# Mutating an antibody Fv against a CGNR zinc finger protein

The target is a CGNR zinc finger domain-containing protein from Leucobacter.

Target sequence: MTQSYATDDRPLGLRFVVEAINDVETETSWRGLCERRGDAALGERAFDEGRFAEAKAMLRRVFAEPELASAAPIINETLTAHQVTQQLTQLADGRWALRPIPQGPHDDAAATLLALGSFGLARWASDQGRAAWGICVAPGCERVFVDEGRKEPQRFCGTTCATRVRVAAHRRKQQSR

Starting Fv, numbered sequentially along each chain: VH: QVQLVQSGAEVKKPGSSVKVSCKASGGSLLVGGVSWVRQAPGQGLEWMGWIFLILGKANYAQKFQGRVIITADESSNTAYMELNSLKSEDTAVYYCAKHSLTTTEGGIPTLTDYLDIWGQGTMVTVSS VL: DIVLTQTPLSLPVSLGDQASISCRSSQSLERPNFGSYLHWYLQKPGQSPKLLIYKASDRESGVPDRFSGSGSGTDFTLKISRVEAEDLGVYFCSQDLLLKPVTFGAGTKLELK

This is the structural model for those sequences.
Amino acid sequence: MTQSYATDDRPLGLRFVVEAINDVETETSWRGLCERRGDAALGERAFDEGRFAEAKAMLRRVFAEPELASAAPIINETLTAHQVTQQLTQLADGRWALRPIPQGPHDDAAATLLALGSFGLARWASDQGRAAWGICVAPGCERVFVDEGRKEPQRFCGTTCATRVRVAAHRRKQQSR
Amino acid sequence: QVQLVQSGAEVKKPGSSVKVSCKASGGSLLVGGVSWVRQAPGQGLEWMGWIFLILGKANYAQKFQGRVIITADESSNTAYMELNSLKSEDTAVYYCAKHSLTTTEGGIPTLTDYLDIWGQGTMVTVSS
Amino acid sequence: DIVLTQTPLSLPVSLGDQASISCRSSQSLERPNFGSYLHWYLQKPGQSPKLLIYKASDRESGVPDRFSGSGSGTDFTLKISRVEAEDLGVYFCSQDLLLKPVTFGAGTKLELK
Repeated sequence: MTQSYATDDRPLGLRFVVEAINDVETETSWRGLCERRGDAALGERAFDEGRFAEAKAMLRRVFAEPELASAAPIINETLTAHQVTQQLTQLADGRWALRPIPQGPHDDAAATLLALGSFGLARWASDQGRAAWGICVAPGCERVFVDEGRKEPQRFCGTTCATRVRVAAHRRKQQSR
Repeated sequence: QVQLVQSGAEVKKPGSSVKVSCKASGGSLLVGGVSWVRQAPGQGLEWMGWIFLILGKANYAQKFQGRVIITADESSNTAYMELNSLKSEDTAVYYCAKHSLTTTEGGIPTLTDYLDIWGQGTMVTVSS
Repeated sequence: DIVLTQTPLSLPVSLGDQASISCRSSQSLERPNFGSYLHWYLQKPGQSPKLLIYKASDRESGVPDRFSGSGSGTDFTLKISRVEAEDLGVYFCSQDLLLKPVTFGAGTKLELK
């Protein structure tokens, strides 16, 4: 289990998207994620493993891009092809928030991920003023993340990977003594 | 293994259009994307644009914007490149080439940012 | 657009020679998390280009280990430890950053002396 840094917790925001990319491989895990994140209806959409893998791979190319000017064209094309609308929704804690509703000619799980992913990345980039995301640099980890670090660019998906790399570097330094 | 088979050679007059097809076999065109690359006689390679069906829209090199149309048809597993307003300098071999969906060593799905499968090429001659 | 400059443009060799081809990019091709977005293709006479090396140093399946790629940032090298007759042709470097125009070097023709 990989621990992640804090991320966008808005309804069906980038926390949902990041978990879908990192952790969903099967229809069962897709349904589970949709149930956990408060929209079981999205879990009922048709799930094809190949199409979902391609949707993940497309969004990973965006997460791999550190320059917003380079990422924006694919985000914009994806927004055009896989549109969302907004619904003002009351959350479980009583607060009100906008919830994106995927609405496009295709509404399977892959199209849902592309719609929510492109919208979430666009909104996050607008909030942060930059391509505030990445892919973990820890050896053996390739998880995507959103970057909330203000002092320095975030390099790891969470504390587990950051600690693992720090401990390995310390051991190499001791051995070279 | 995916194979890409292109339509046959064409001879065209200046000002006309050409439409080259690229049929995939042994795998789905839907998975990954297709780029079109041309090569004039004795010259290097020139990228024209690409299409990923999951995005539903093609992207074009600036040089060809407005003259090239790249499409794909899922039911026939075929991609197309149409080049309009042909000139003699458009005489070239036209290749389709595939961006594949593959996995990292850790099993993570990724779209290749390189062209791992190429069609045989289609010679288009614009008569002088 | 990112410009790739290959040197030499023509590389005459004898069979068994070591060959070295350089590709220099107008911009860094490194991404901190992903290595280098530089790739090498071989086009034999009368054939389509074929992928040899991707991500600067990774050999495509079926490519002999006499081919090796190295470099980072803006400077990249393809080496052939012992040239064989089947290695003759034109070598292209290429870059493919996320949805920016794909570009190719001008090519290096590997040919017999």

Every structure, gain, loss and neutral result here is computed rather than measured.

1. Heavy Phe52 rests on target Met58, heavy Leu101 lies against target Ala53 and Glu54, and light Asp96 grazes target Arg61. What does heavy F52Y/L101Y with light D96S do? The variant scores far below the starting design, which remains the template. No reliable pose emerges, so contacts cannot explain the loss.

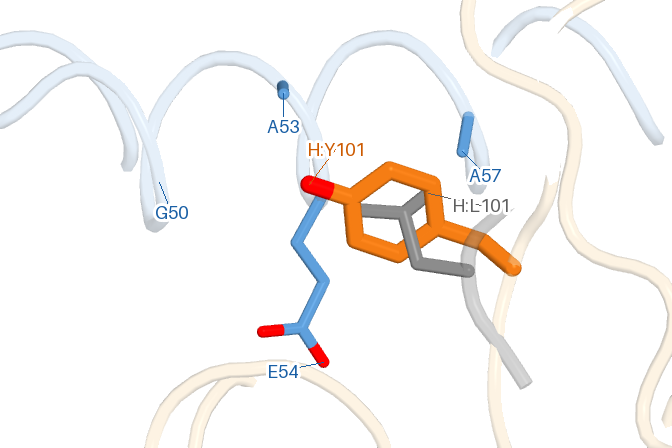
Heavy L101Y near target Ala53, Glu54 and Ala57, with the old side chain gray, the new one orange and target residues blue. Here and below, any dashes link polar atoms that lie close in one sampled model; a bond that most other predictions lack is treated as absent in the text.

2. Heavy Leu30 brushes target Glu54, heavy Thr104 hydrogen-bonds to target Glu142, and light Phe34 covers target Ala64 and Ile135. How does heavy L30R/T104Y with light F34M fare? It is predicted to be harmful and is dropped. Heavy Arg30 approaches the like-charged target Arg51, heavy Tyr104 keeps the contact but loses the hydrogen bond, and light Met34 moves to target Arg60. Repulsion, the missing bond and lost hydrophobic packing may each contribute.

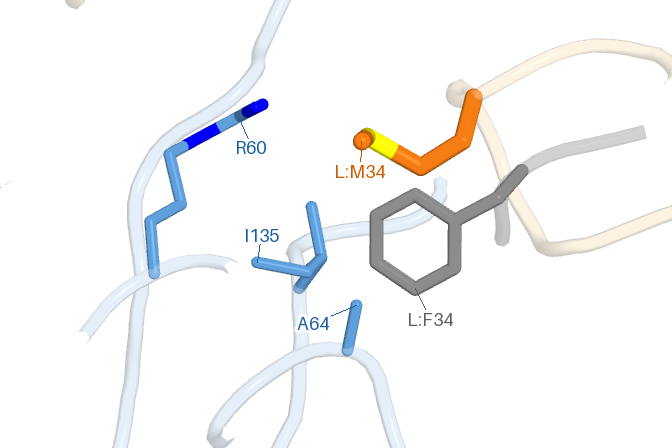
Light F34M with target Arg60, Ala64 and Ile135.

3. Heavy Ser28 and Gly56 make no lasting contact, while light Phe34 sits on target Ala64 and Ile135. What follows from heavy S28N/G56S with light F34W? This design scores above the template and replaces it. Light Trp34 adds target Arg61 to the old contacts, heavy Ser56 grazes target Ala81, and heavy Asn28 stays free. Elsewhere, heavy Lys57 gains a salt bridge to target Glu77, and heavy Thr110 a hydrogen bond to target Arg60, so the benefit may be partly indirect.

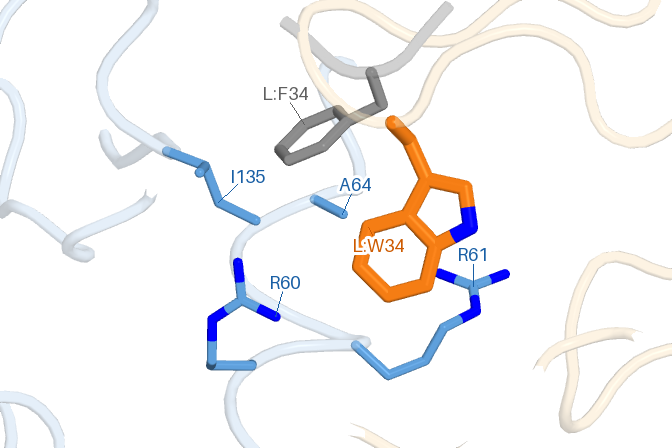
Light F34W among target Arg60, Arg61, Ala64 and Ile135.

4. Heavy Ile54 contacts target Glu54, Ala55 and Leu114, and heavy Asn59 skims target Glu77. Light Lys100 pairs with target Glu65, touches target Ile74 and lies near target Arg61. What about heavy I54V/N59D with light K100S? The set is computed to be strongly unfavorable, and the template stays. The pose shifts, and although heavy Val54 still packs, heavy Asp59 faces target Glu77 and light Ser100 loses contact. Adjacent carboxylates and a lost salt bridge are plausible causes.

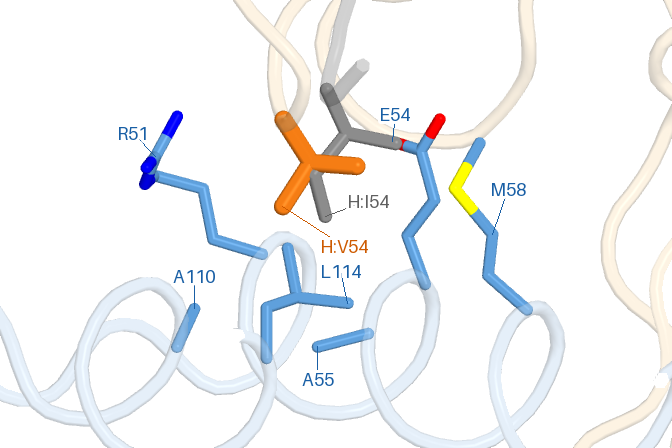
Heavy I54V with target Glu54, Ala55, Met58 and Leu114.

5. Heavy Lys57 pairs with target Glu77 and touches target Ala81, heavy Leu101 meets target Ala53 and Glu54, and light Leu99 meets target Met58. Where does heavy K57R/L101E with light L99Y land? Far below the template, which is kept. Without a dependable pose the cause is unknown, though heavy Glu101 might be repelled by target Glu54.

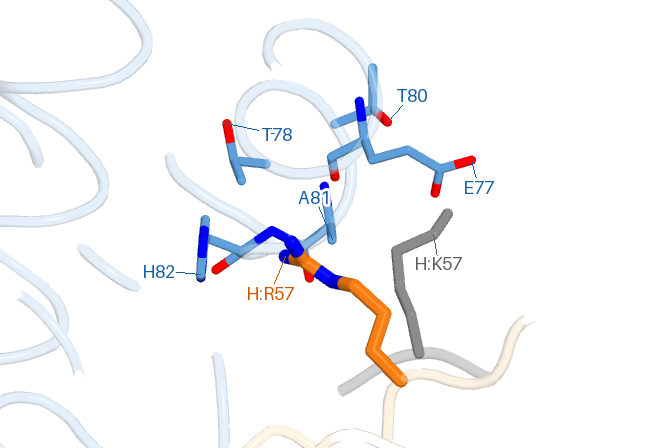
Heavy K57R laid onto the earlier design's pose, near target Glu77, Thr78 and Ala81.

6. Heavy Ile108 leans on target Arg143, heavy Leu111 covers target Ala57 and Met58, and light Lys100 pairs with target Glu65. What comes of heavy I108T/L111F with light K100Y? The step is predicted to be harmless, scoring about level with the template, and is not adopted. Heavy Thr108 touches target Arg60 and hydrogen-bonds to target Glu142, heavy Phe111 adds target Glu54, and light Tyr100 rests on target Ser70. Losing the salt bridge and heavy Thr110's bond to target Arg60 may offset these gains.

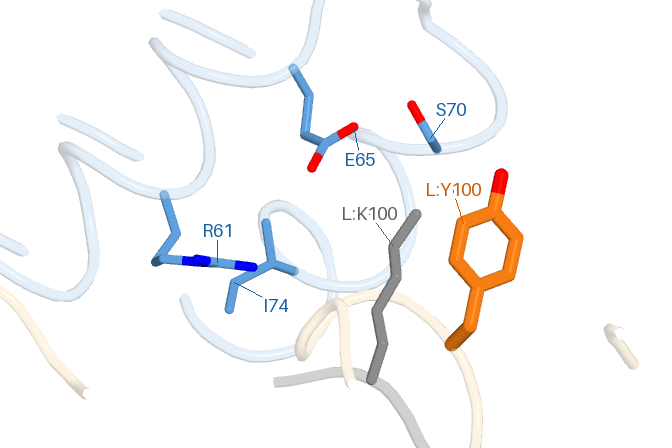
Light K100Y near target Arg61, Glu65, Ser70 and Ile74.

7. Heavy Val31 and Gly107 just reach target Glu54 and Glu25, respectively, and heavy Leu101 lies on target Ala53 and Glu54. What is the effect of heavy V31Y/L101Y/G107D? It is computed to be very unfavorable and is discarded, with no trustworthy pose to interpret. Both steps containing heavy L101Y end this way, which casts suspicion on that mutation without isolating it.

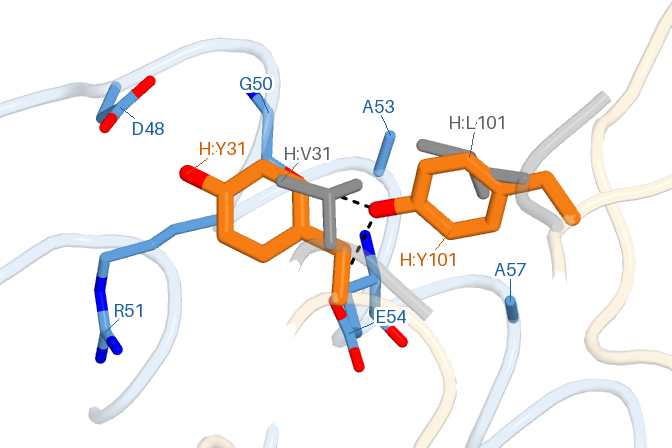
Heavy L101Y and V31Y beside target Arg51, Ala53, Glu54 and Ala57.

8. Heavy Ile54 contacts target Glu54, Ala55 and Leu114, heavy Lys57 forms its salt bridge with target Glu77, and heavy Gly106 brushes target Gly140. How does heavy I54N/K57L/G106R compare? It is predicted to be helpful and becomes the template. Heavy Asn54 hydrogen-bonds to target Glu54 and makes a backbone hydrogen bond with target Arg51. Heavy Leu57 spreads over target Met58, Ile74, Glu77 and Thr78, and heavy Arg106 settles on target Gly140. Heavy Leu55 takes over packing against target Glu54 and Ala55, while heavy Trp50 reaches target Ile74. Broader hydrophobic cover and new hydrogen bonds probably outweigh the salt bridge.

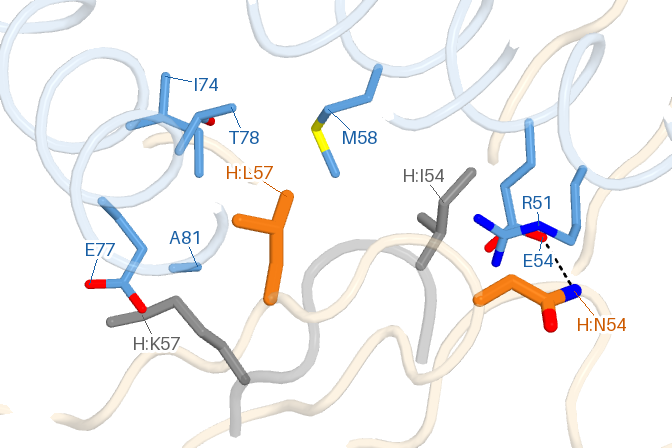
Heavy K57L and I54N with target Arg51, Glu54, Met58, Ile74, Glu77 and Thr78.

9. Heavy Leu57 spans target Met58, Ile74, Glu77 and Thr78. Light Asn33 hydrogen-bonds to the backbone of target Cys136, and light Lys100 to target Ser70. What happens with heavy L57W and light N33D/K100F? The variant scores far below the template and is dropped. In a shifted pose, heavy Trp57 lies on target Glu77 and Ala81, light Phe100 also meets target Glu77, and light Asp33 trades its backbone bond for a salt bridge to target Arg155. Tryptophan may be too large for the leucine's niche.

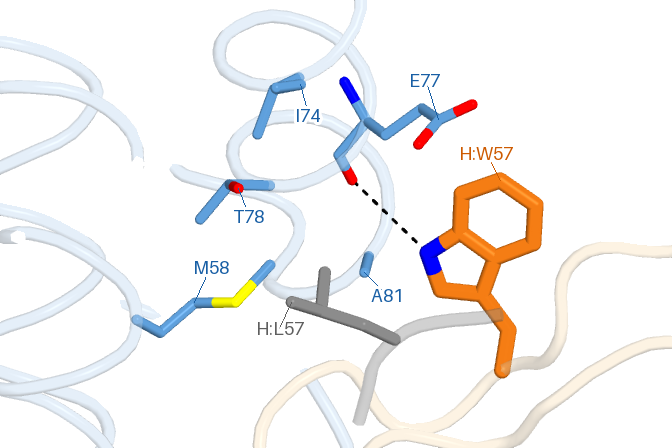
Heavy L57W among target Met58, Ile74, Glu77, Thr78 and Ala81.

10. Heavy Ile108 touches target Arg60 and Glu142, light Arg31 pairs with target Glu65, and light Trp34 covers target Arg60, Arg61, Ala64 and Ile135. What does heavy I108T with light R31S/W34F bring? The combination is computed to be favorable and is carried forward as the template. Light Ser31 makes no lasting contact, and light Phe34 gives up only target Arg60. Heavy Thr108 and Thr104 both hydrogen-bond to target Glu142, which heavy Arg106 now touches too. Hydroxyls likely suit this carboxylate, although heavy I108T was also part of the neutral step 6.

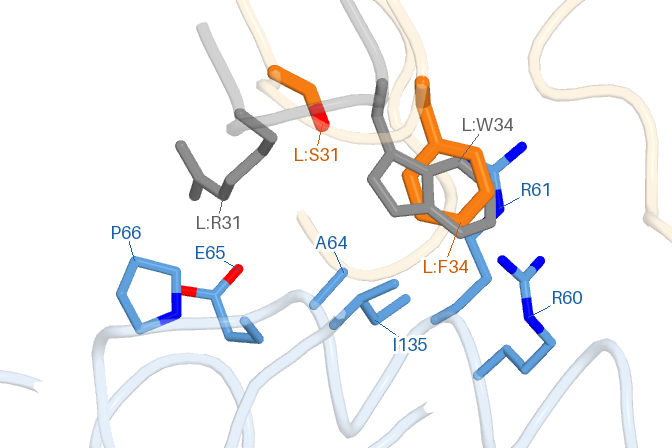
Light W34F and R31S near target Arg61, Ala64, Glu65 and Ile135.

11. Heavy Gly32 makes a backbone hydrogen bond with target Glu54, heavy Arg106 bonds to the backbone of target Gly140, and light Lys100 now only skims target Glu65 and Ser70. How does heavy G32N/R106S with light K100R do? It scores below the template, which stands. Heavy Ser106 bonds to target Glu142 and light Arg100 pairs with target Glu65, but heavy Asn32 merely grazes target Glu54. The lost backbone bonds may matter more than these additions.

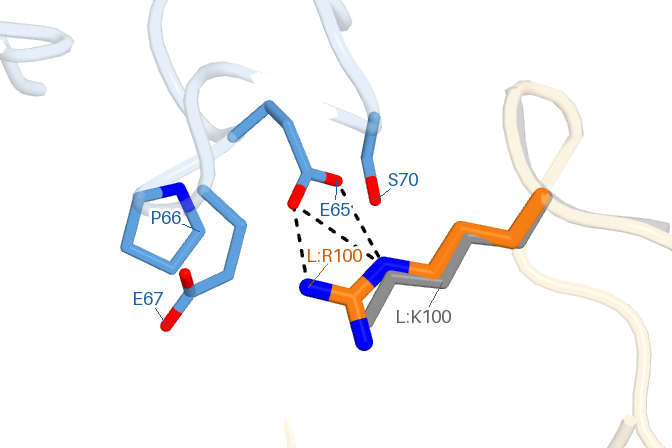
Light K100R beside target Glu65, Pro66, Glu67 and Ser70.

12. Heavy Gly32 bonds to target Glu54, heavy Thr112 brushes target Arg61, and light Asn33 bonds to the backbone of target Ile135 and Cys136. What results from heavy G32S/T112F with light N33D? The step is predicted to be very harmful and is rejected. Heavy Phe112 engages target Met58 and Arg61, but heavy Ser32 loses contact and light Asp33 keeps only packing against target Ile135. Aspartate lacks asparagine's amide donor, which could account for its missing bonds.

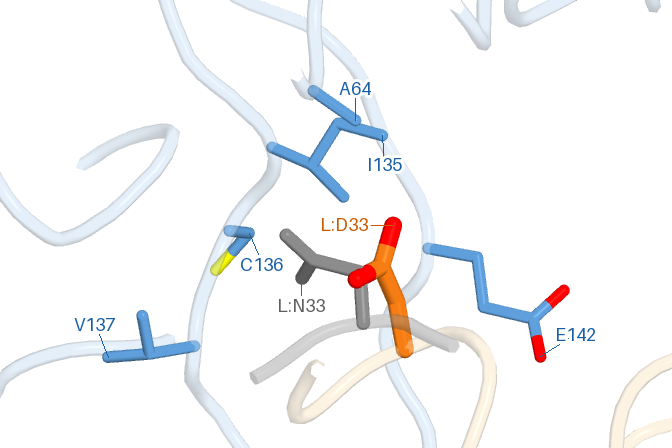
Light N33D with target Ile135, Cys136 and Val137.

13. Heavy Asn54 bonds to target Arg51 and Glu54, light Leu99 contacts target Arg61, Val62 and Ile74, and light Lys100 grazes target Glu65. Where does heavy N54I with light L99F/K100R stand? It is computed to be unfavorable, leaving the template unchanged. Light Phe99 exchanges target Val62 for Met58, and light Arg100 pairs with target Glu65. Heavy Ile54 takes the contacts with target Glu54, Ala55 and His82 that heavy Leu55 loses, suggesting that the two neighbors compete for one site.

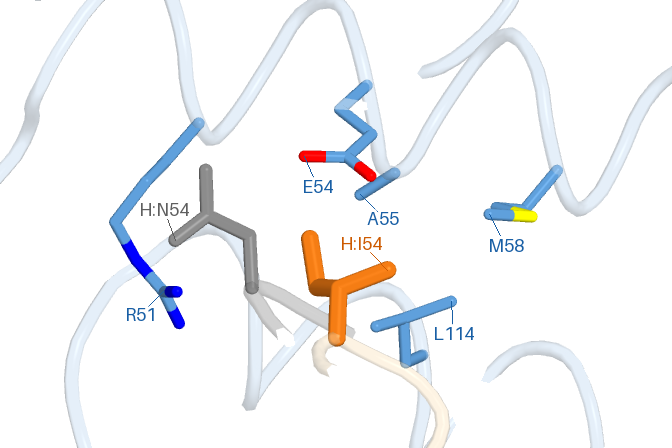
Heavy N54I among target Arg51, Glu54, Ala55, Met58 and Leu114.

14. Heavy Ser56 sits loosely by target Ala81, Pro105 and His106, heavy Leu101 meets target Glu54, and light Leu99 contacts target Arg61, Val62 and Ile74. What of heavy S56E/L101V with light L99A? It scores far below the template and is set aside. Heavy Glu56 bonds to target His106 and heavy Val101 retains its contact, but light Ala99 reaches only target Ile74, which heavy Leu57 leaves. Thinner hydrophobic packing is a likely cause.

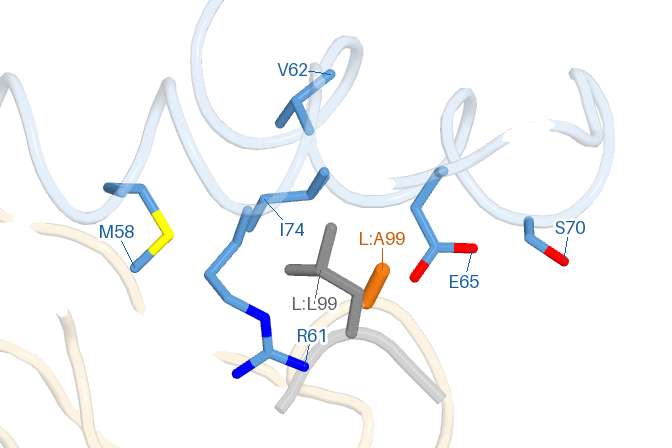
Light L99A near target Met58, Arg61, Val62 and Ile74.

15. Heavy Gly32 bonds to target Glu54, heavy Phe52 rests on target Met58, and heavy Thr108 bonds to target Glu142. How does heavy G32I/F52I/T108Y turn out? It is predicted to be strongly harmful, so the template is retained. Both isoleucines hardly reach the old partners. Heavy Tyr108 bonds to the backbone of target Asn22 instead, and heavy Leu111 leaves target Ala57 and Met58. The new contact apparently cannot repay a loosened core.

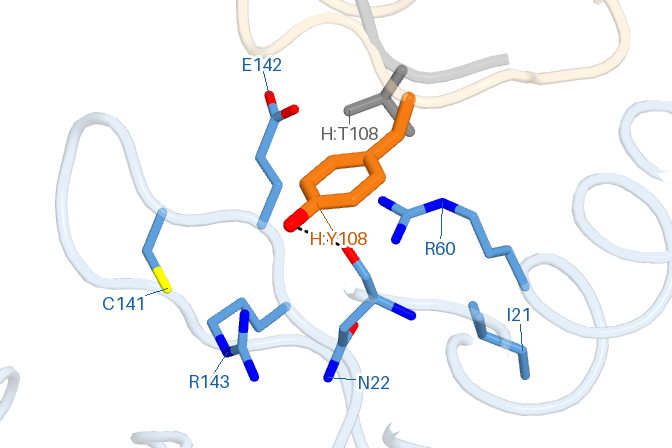
Heavy T108Y with target Asn22, Arg60 and Glu142.

The best design comes from step 10 and scores far above the start, with a confidently predicted interface. It carries heavy S28N/I54N/G56S/K57L/G106R/I108T and light R31S.

Final sequence: VH: QVQLVQSGAEVKKPGSSVKVSCKASGGNLLVGGVSWVRQAPGQGLEWMGWIFLNLSLANYAQKFQGRVIITADESSNTAYMELNSLKSEDTAVYYCAKHSLTTTERGTPTLTDYLDIWGQGTMVTVSS VL: DIVLTQTPLSLPVSLGDQASISCRSSQSLESPNFGSYLHWYLQKPGQSPKLLIYKASDRESGVPDRFSGSGSGTDFTLKISRVEAEDLGVYFCSQDLLLKPVTFGAGTKLELK

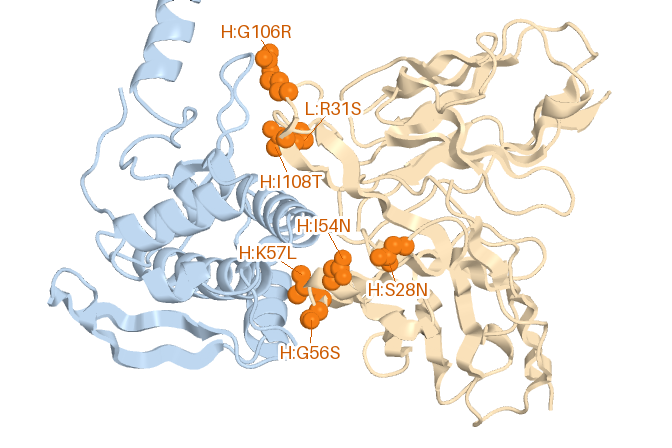
The whole final complex, with the target pale blue, the binder pale orange and side chains that differ from the start as orange spheres.

Because mutations always come in groups, preferences at single positions are inferences. The predictions favor hydrophobic cover of the helical surface around target Met58 and Ile74, supplied by heavy Trp50, Phe52, Leu55, Leu57 and Leu111 and light Leu99. They also favor an aromatic ring at light 34 against target Ala64 and Ile135, where phenylalanine suffices.

Around this core, they favor well-placed polar partners: heavy Gly32 and Asn54 for target Glu54, heavy Thr104, Arg106 and Thr108 for the loop bearing target Gly140 and Glu142, and light Asn33 for the backbone of target Ile135 and Cys136. Heavy Asp113, never varied, pairs with target Arg61.

The predictions argue against replacing heavy Gly32, Phe52 or Leu101, resizing light Leu99, and putting tryptophan at heavy 57 or aspartate at light 33. They also discourage like charges beside target Arg51 or Glu77, and new salt bridges gained at the expense of packing or backbone hydrogen bonds.